Nanobody design against a DUF7793 domain-containing protein

This site on a DUF7793 domain-containing protein from Bacteroidota asks a binder to handle mixed chemistry. The end of a helix and the chain's tail offer lysines and neutral polar groups, while nearby loops and strands set acidic, basic and hydrophobic side chains close together. Covering such a surface means displacing water from groups that interact well with it.

Target sequence: MKNFETEAYTMAINDDLLIEFKVKKNVKLQAKDIWESRDQSVNYMPGKKFFVLFEVDENFDVSVDARRAGASEEYSRHVAAVALCSNRLHEKIIGNLFLKINNPIVPTRFFDDRESAITWLKLQQTK

Starting nanobody: QVQLVESGGALVQPGGSLRLSCAASGFGGGPKVARWYRQAPGKEREWVAGMAVKDGLTSYEDSVKGRFTISRDDARNTVYLQMNSLKPEDTAVYYCNVLGGGWYWGQGTQVTVSS

Structure prediction before any mutation:
């Protein structure tokens, strides 16, 4: 297991290929955060694809470039699935619209509770 | 040293049953996820079924749902694929694929369904 933290997020990389990525409060996530987190994952476990729990809290915001990065073919080379998780209804609505507009290459789904998100990621590992 | 050994492949009549085994050794803490794949002659290897071992969560490819069941024997670190109502199109080499600090493959076991 490896932990990594910046001003924007915390990330835990588990040896079973699960990543817990948590965006800090009042942060606008940038594309550099997406690529930095990918690079940390690849450096820790080269040649692996990860299953990402992406957690957001209050006042979540994300740049256009970060949304495109997370939806891109390049991102899909190192990530097998993403579960987007927030317990806020407003963020769920924005998250679902975001998925429709960007149409991510990897399986990506929005959840309003952490247990459902983790269960879905484990189900993706079975496929 | 991680090792996966499939067994149980045989020649069987249509409508018959077989149980495949995947015996895992060399995993600290045991397998986390187990999957079964199959490869028919001249075709790409395809996913059949999978299990998140500790949670008991299972998934199946549509054509095998209701006929195939994946299960586990915790004491033996062995994963099974029970195959019922076998059809000629189930003929393939079946491979076990296991997550435990990375993905590992077995060498396969031949299943032939023919009259």
């Amino acid at each position: 297991m490896k932990n990594f933290e910046t001003e924007a997020y915390t990330m835990a990389i588990n040896d079973d290929l699960l990543i817990e990525f948590k965006v800090k409060k009042n942060v606008k996530l940038q594309a550099k955060d997406i690529w930095e987190s990918r690079d940390q994952s690849v450096n820790y476990m080269p040649g692996k694809k990860f299953f990402v729990l992406f957690e957001v809290d209050e006042n979540f915001d994300v740049s256009v470039d970060a949304r495109r990065a997370g939806a891109s073919e390049e991102y899909s080379r190192h990530v097998a699935a993403v579960a987007l998780c927030s317990n806020r209804l407003h963020e769920k609505i924005i998250g679902n619209l975001f998925l429709k507009i960007n149409n991510p290459i990897v399986p990506t789904r929005f959840f309003d509770d952490r247990e459902s998100a983790i269960t879905w990621l484990k189900l993706q590992q079975t496929k | 040293q991680v090792q996966l050994v499939e067994s149980g492949g045989a020649l069987v009549q249509p409508g018959g049953s077989l149980r495949l085994s995947c015996a895992a050794s060399g995993f600290g803490g045991g397998p986390k996820v187990a999957r079964w794949y199959r490869q028919a002659p001249g075709k790409e290897r395809e996913w059949v079924a999978g299990m998140a071992v500790k949670d008991g969560l299972t998934s199946y490819e549509d054509s095998v749902k209701g006929r195939f069941t994946i299960s586990r024997d915790d004491a033996r670190n062995t994963v099974y694929l029970q195959m019922n109502s076998l059809k000629p199109e189930d003929t393939a080499v079946y491979y076990c694929n296991v997550l435990g600090g990375g993905w590992y493959w077995g060498q396969g076991t031949q299943v032939t369904v023919s009259s």

Numbering is sequential along each chain rather than by an antibody scheme, and substitutions always refer to the binder. All structures and outcomes here are computed by a prediction model, not measured in an assay.

The starting binder mainly holds the target's C-terminal end. Its Val33 lies against target Gln125 and Thr126, and its Arg35 against Thr126 and Lys127. Binder Trp47 and Ser59 hydrogen bond to Thr126, Asp55 forms a salt bridge with target Lys122, and Leu57 rests on target Thr119. In CDR3, Leu99 reaches target Leu17.

In trial 1, Val33Ile/Gly101Arg is predicted to improve binding. In CDR1, Ile33 keeps valine's contacts with target Gln125 and Thr126. In CDR3, Gly101 only grazed target Asp15, whereas arginine lies against it and forms a salt bridge. Binder Lys32 and Leu99 also gain contact with target Asp16. Charge pairing is a plausible cause, although neither substitution is tested alone. Both are carried forward.

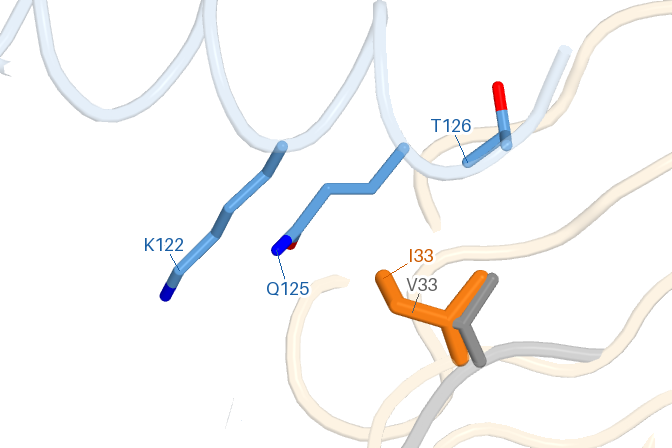
Val33Ile beside target Lys122, Gln125 and Thr126, with the old side chain gray, the new one orange and target residues blue. Each close-up shows one of several predicted models, with close polar atoms joined by dashes; the text goes by what most predictions agree on, which may be fewer bonds.

For trial 2, Gly100Thr/Gly102Asp, the predicted affinity declines from the best design so far. Thr100 in CDR3 makes only marginal contact with target Asp15. Asp102 exchanges glycine's backbone hydrogen bond to Asp15 for a salt bridge with target Lys48, and binder Ser59 loses contact with target Lys127. Replacing two glycines may restrict the loop more than the bridge repays. The pair is dropped.

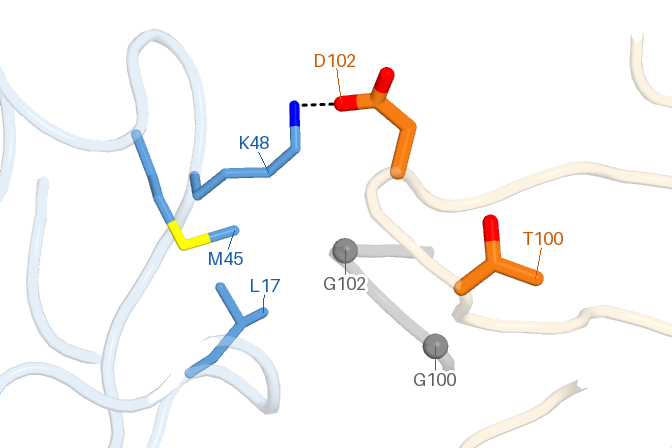
Gly102Asp and Gly100Thr with target Leu17, Met45 and Lys48.

Adding Ile33Ala/Ser59Thr in trial 3 is expected to make binding much weaker. Ile33 covered target Gln125 and Thr126, and Ser59 in CDR2 hydrogen bonded to Thr126. Alanine removes packing surface, and threonine adds a methyl beside the bonding hydroxyl. Either could disturb the hold on the tail, but the variant has no reliable pose to inspect. Neither is kept.

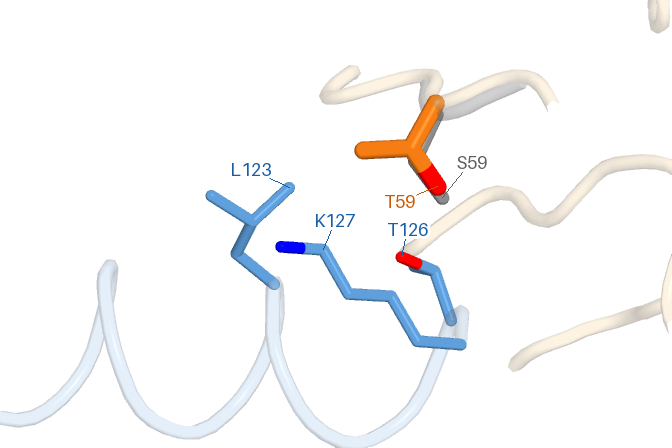
Ser59Thr laid onto the earlier pose, near target Leu123, Thr126 and Lys127.

In trial 4, Gly50Tyr/Leu99Arg is predicted to render the binder far less potent at binding than the best design so far. Gly50 in CDR2 just brushed target Thr126, while Leu99 sat against target Asp16 and Leu17. A ring may not fit at the first position, and arginine may suit the aspartate but not the leucine at the second. The model cannot place this variant confidently, and it is discarded.

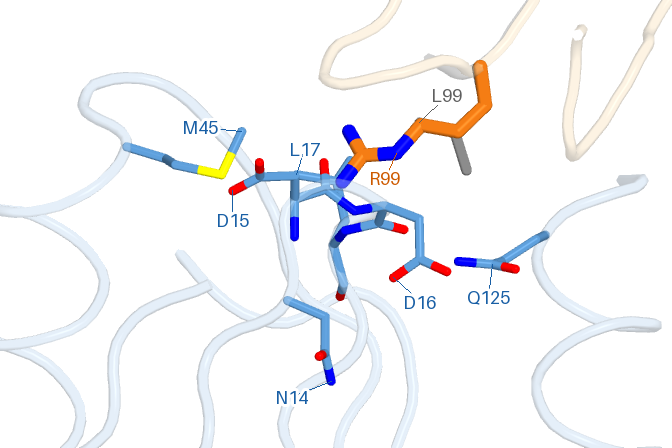
Leu99Arg laid onto the earlier pose, with target residues including Asp15, Asp16 and Leu17.

My read on trial 5, Ser59Arg/Gly102Leu, is a large loss in predicted affinity. Arginine replaces the small hydroxyl bonded to target Thr126 and could bring positive charge near target Lys127. Leucine adds bulk where glycine's backbone bonded to target Asp15. With no trustworthy pose, these remain possible causes only. Both are dropped.

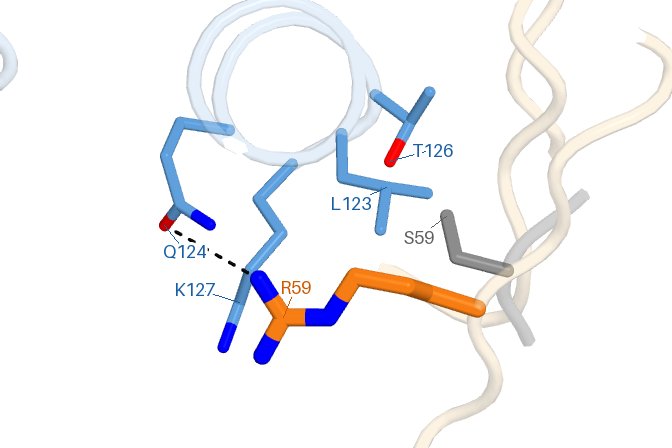
Ser59Arg near target Leu123, Gln124, Thr126 and Lys127.

In trial 6, Gly50Gln/Trp103Phe is predicted to impair binding severely. Glutamine again puts a side chain near target Thr126, and phenylalanine shrinks the CDR3 ring that lay on target Leu17. Crowding and lost hydrophobic surface are both plausible, but the predicted pose is too uncertain to separate them. Neither is retained.

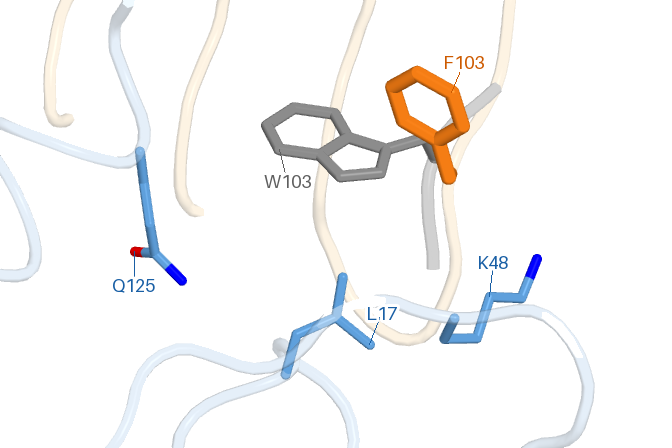
Trp103Phe laid onto the earlier pose, beside target Leu17, Lys48 and Gln125.

For trial 7, Ala52Asn/Gly102Val, the predicted affinity falls far below the best design so far. Ala52 in CDR2 made slight contact with target Lys122 and Thr126, and asparagine now hydrogen bonds to target Gln125. Val102 leans on target Lys48 in place of the backbone bond to Asp15. Meanwhile binder Lys32, Ile33 and Arg101 lose packing against target Asp16, Thr126 and Asp15, respectively. The new contacts apparently do not make up for this, and the pair is dropped.

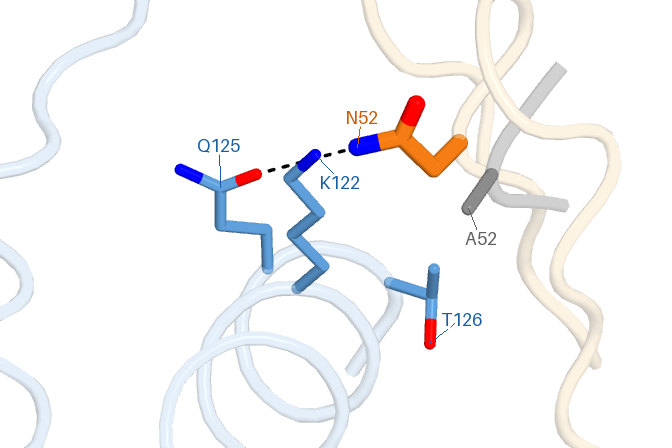
Ala52Asn with target Lys122, Gln125 and Thr126.

Adding Lys32Leu in trial 8 is expected to make binding much weaker. In CDR1, leucine still touches target Asp16, as lysine did. Elsewhere, binder Ile33 loses target Thr126, Arg101 loses its packing on target Asp15, and the hydrogen bond from Arg35 moves from the backbone of target Lys127 to that of Gln125. The cost may lie in this wider rearrangement, since the local contact survives. Lysine stays.

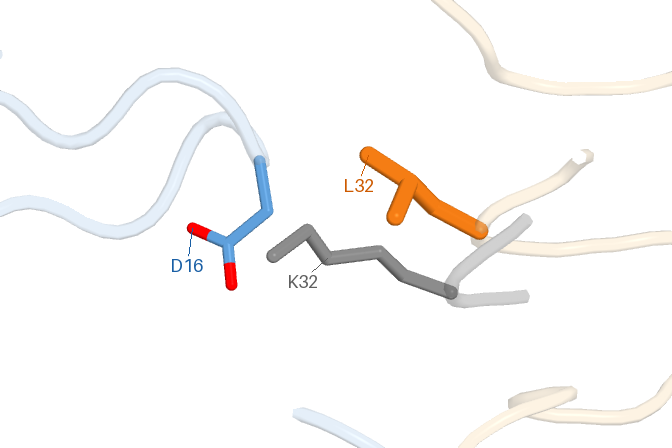
Lys32Leu beside target Asp16.

In trial 9, Leu57Ile is predicted to leave the binder about as potent as the best design so far. The CDR2 side chain shifts its contact from target Thr119 to Leu123, one helical turn along. Trading one small packing surface for another would explain an even result. It is not adopted.

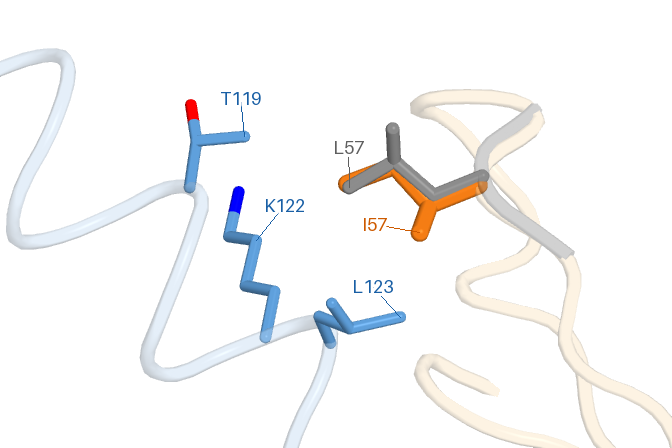
Leu57Ile with target Thr119, Lys122 and Leu123.

My read on trial 10, Met51Leu/Gly102Met, is a steep loss in computed affinity. Binder Met51 in CDR2 hardly reached target Thr126, and Gly102 supplied the backbone bond to target Asp15. No dependable pose emerges, and both are dropped. Three hydrophobic replacements at binder position 102 have now fared badly, suggesting a poor fit among the target's charges, although each came with another substitution.

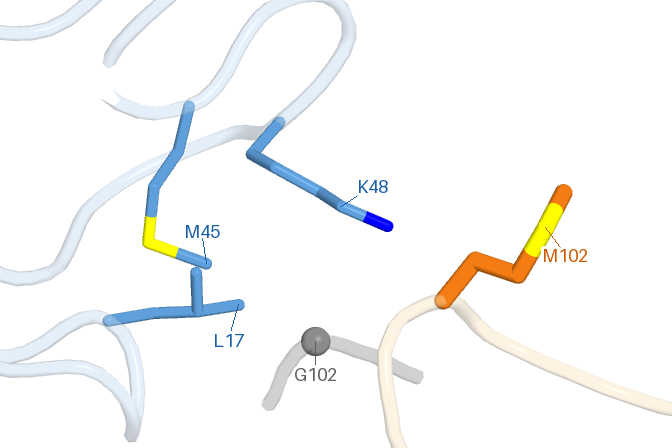
Gly102Met near target Leu17, Met45 and Lys48.

In trial 11, Leu57Ile/Gly102Asp is predicted to improve binding. Where leucine touched only target Thr119, Ile57 now spans Thr119, Lys122 and Leu123. Asp102 again trades the backbone bond to target Asp15 for a salt bridge with Lys48. Binder Ala52 gains contact with target Lys122, and Lys32 with Asp15. At the tail, binder Ile33 loses Thr126, Ser59 loses Lys127, and the Arg35 hydrogen bond moves to the Gln125 backbone. Ile57 alone was neutral and Asp102 lost ground alongside Thr100, so the gain seems to depend on the combination. Both are carried forward.

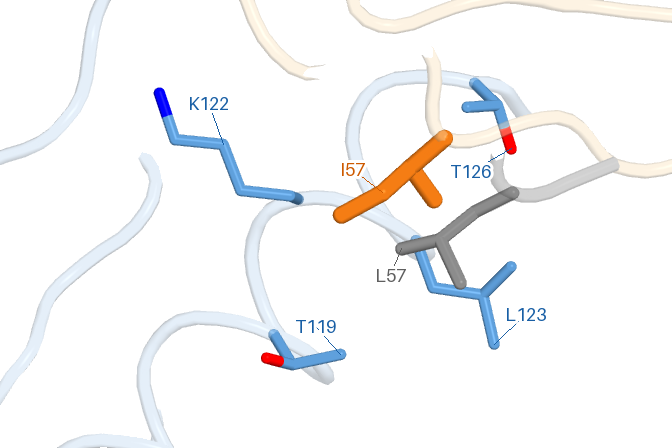
Leu57Ile with target Thr119, Lys122, Leu123 and Thr126.

For trial 12, Gly50Thr, the predicted affinity drops sharply from the best design so far. Glycine's slight contact with target Thr126 gives way to a complex that cannot be modelled with confidence. This isolates a position where tyrosine and glutamine also accompanied large losses. Glycine probably leaves room for the target's tail or permits a backbone shape the binder needs, and it stays.

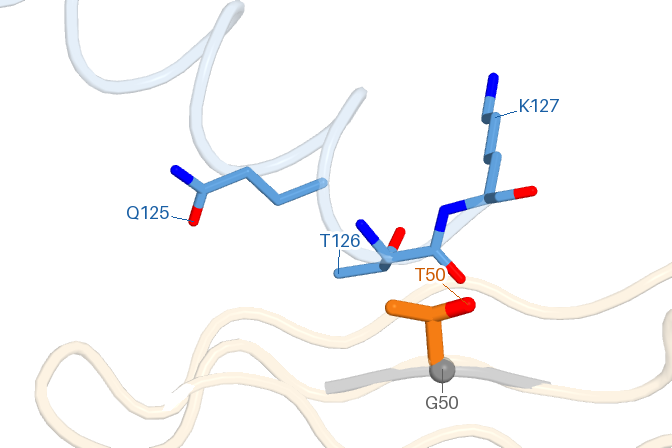
Gly50Thr laid onto the earlier pose, near target Gln125, Thr126 and Lys127.

Adding Lys32Leu in trial 13 is expected to make binding tighter. Both lysine and leucine lie against target Asp15 and Asp16, so the contacts do not explain the gain. The same substitution was costly in trial 8, but the binder now carries Ile57 and Asp102, and the tail contacts that shifted then have already shifted. That may be why leucine is now accommodated. It is carried forward.

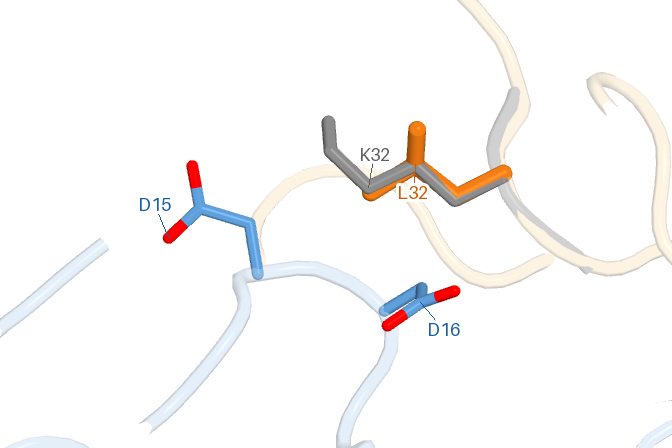
Lys32Leu beside target Asp15 and Asp16.

In trial 14, Lys54Arg/Gly100Thr is predicted to leave the binder about as potent as the best design so far. Neither original residue had a stable contact with the target. Arg54 in CDR2 forms a salt bridge with target Asp15, which Thr100 only skims. An exposed bridge may gain little over leaving both charges in water. The pair is not kept.

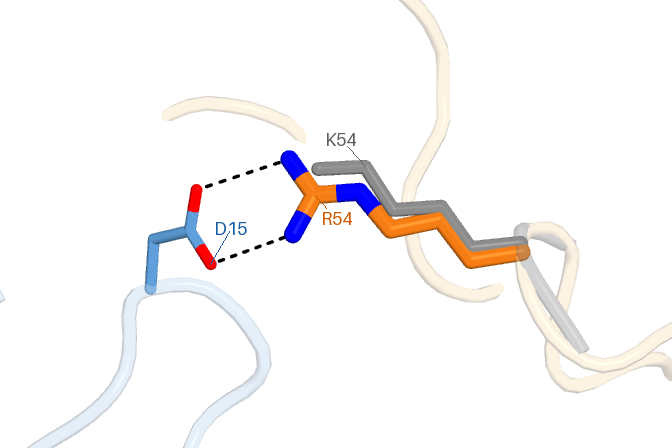
Lys54Arg with target Asp15.

My read on trial 15, Ile33Asn, is a large loss in modelled affinity. Asparagine keeps isoleucine's contact with target Gln125 and adds a hydrogen bond to its backbone, but the pose shifts. Binder Gly29 and Arg35 gain hydrogen bonds, while Leu32 leaves target Asp15 and Asp16, and Leu99 leaves Asp16. A branched hydrophobic side chain seems to set the binder's orientation better than a polar one, so Ile33 stays.

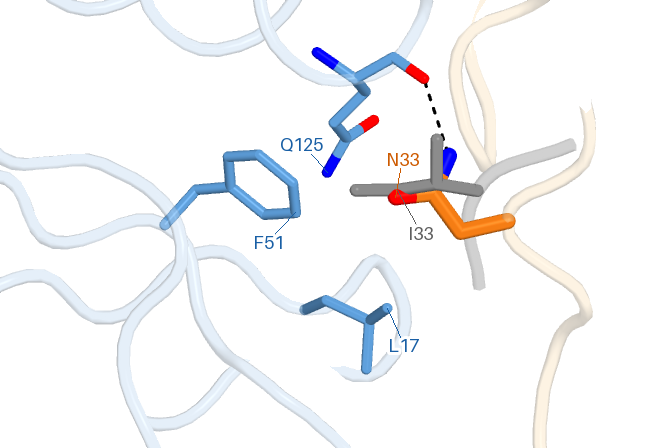
Ile33Asn with target Leu17, Phe51 and Gln125, the old binder laid onto the new pose.

In trial 16, Gly100Thr is predicted to make no real difference to binding. Neither residue holds a consistent target contact, although binder Asp102 gains packing against target Lys48. Threonine appears tolerated here, which suggests that the decline in trial 2 depended on the surrounding sequence. Glycine is retained.

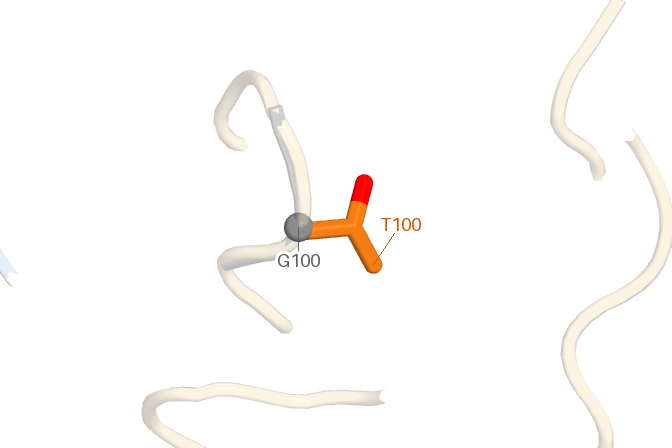
Gly100Thr, with no target residue close enough to be drawn.

For trial 17, Ile57Asn, the predicted affinity is far below the best design so far. Isoleucine covered target Thr119, Lys122 and Leu123, and the asparagine variant has no credible pose. Since leucine and isoleucine both serve here, the likely problem is a polar amide facing the helix's nonpolar surface. It is dropped.

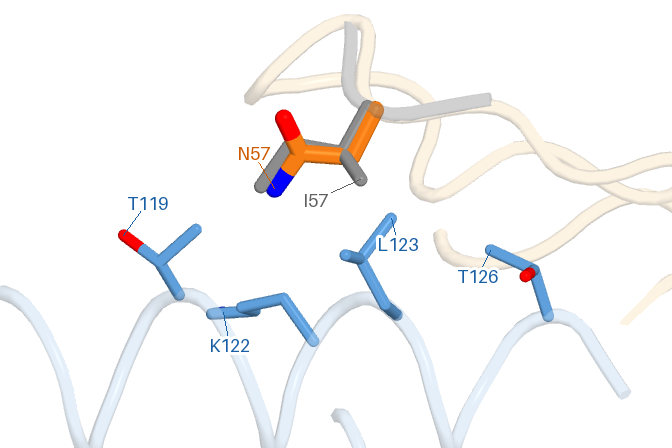
Ile57Asn near target Thr119, Lys122, Leu123 and Thr126.

The best design overall comes from trial 13 and carries Lys32Leu/Val33Ile/Leu57Ile/Gly101Arg/Gly102Asp. It is predicted to bind far better than the start, with a confidently modelled interface.

Final nanobody: QVQLVESGGALVQPGGSLRLSCAASGFGGGPLIARWYRQAPGKEREWVAGMAVKDGITSYEDSVKGRFTISRDDARNTVYLQMNSLKPEDTAVYYCNVLGRDWYWGQGTQVTVSS

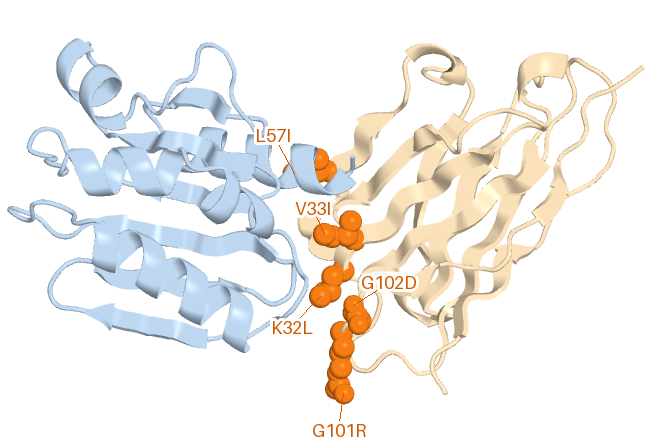
The final complex, with the target pale blue, the binder pale orange and the side chains that differ from the start as orange spheres.

Along the target's helix and tail, the predictions favor branched hydrophobic residues at binder positions 57 and 33, the first against Thr119, Lys122 and Leu123, the second against Gln125. They favor keeping glycine at binder position 50. Binder Arg35, Trp47 and Ser59 supply hydrogen bonds to target Gln125 and Thr126, and Asp55 pairs with target Lys122 despite lying near the like charge of Asp16. Of these four, only Ser59 was varied, and never alone.

On the other side of the site, the favored design covers target Leu17 with Leu99 and Trp103, and meets target Lys48 with Asp102. Leu32 against target Asp15 and Asp16 is favored only once Ile57 and Asp102 are present. Arg101 arrived with a predicted gain, but its salt bridge is not among the final model's main contacts.

The predictions argue against asparagine at binder positions 33 and 57, against a side chain at 50 and, less firmly, against hydrophobic residues at 102. They favor judging any new hydrogen bond or salt bridge by whether the packing on both sides of the site survives it.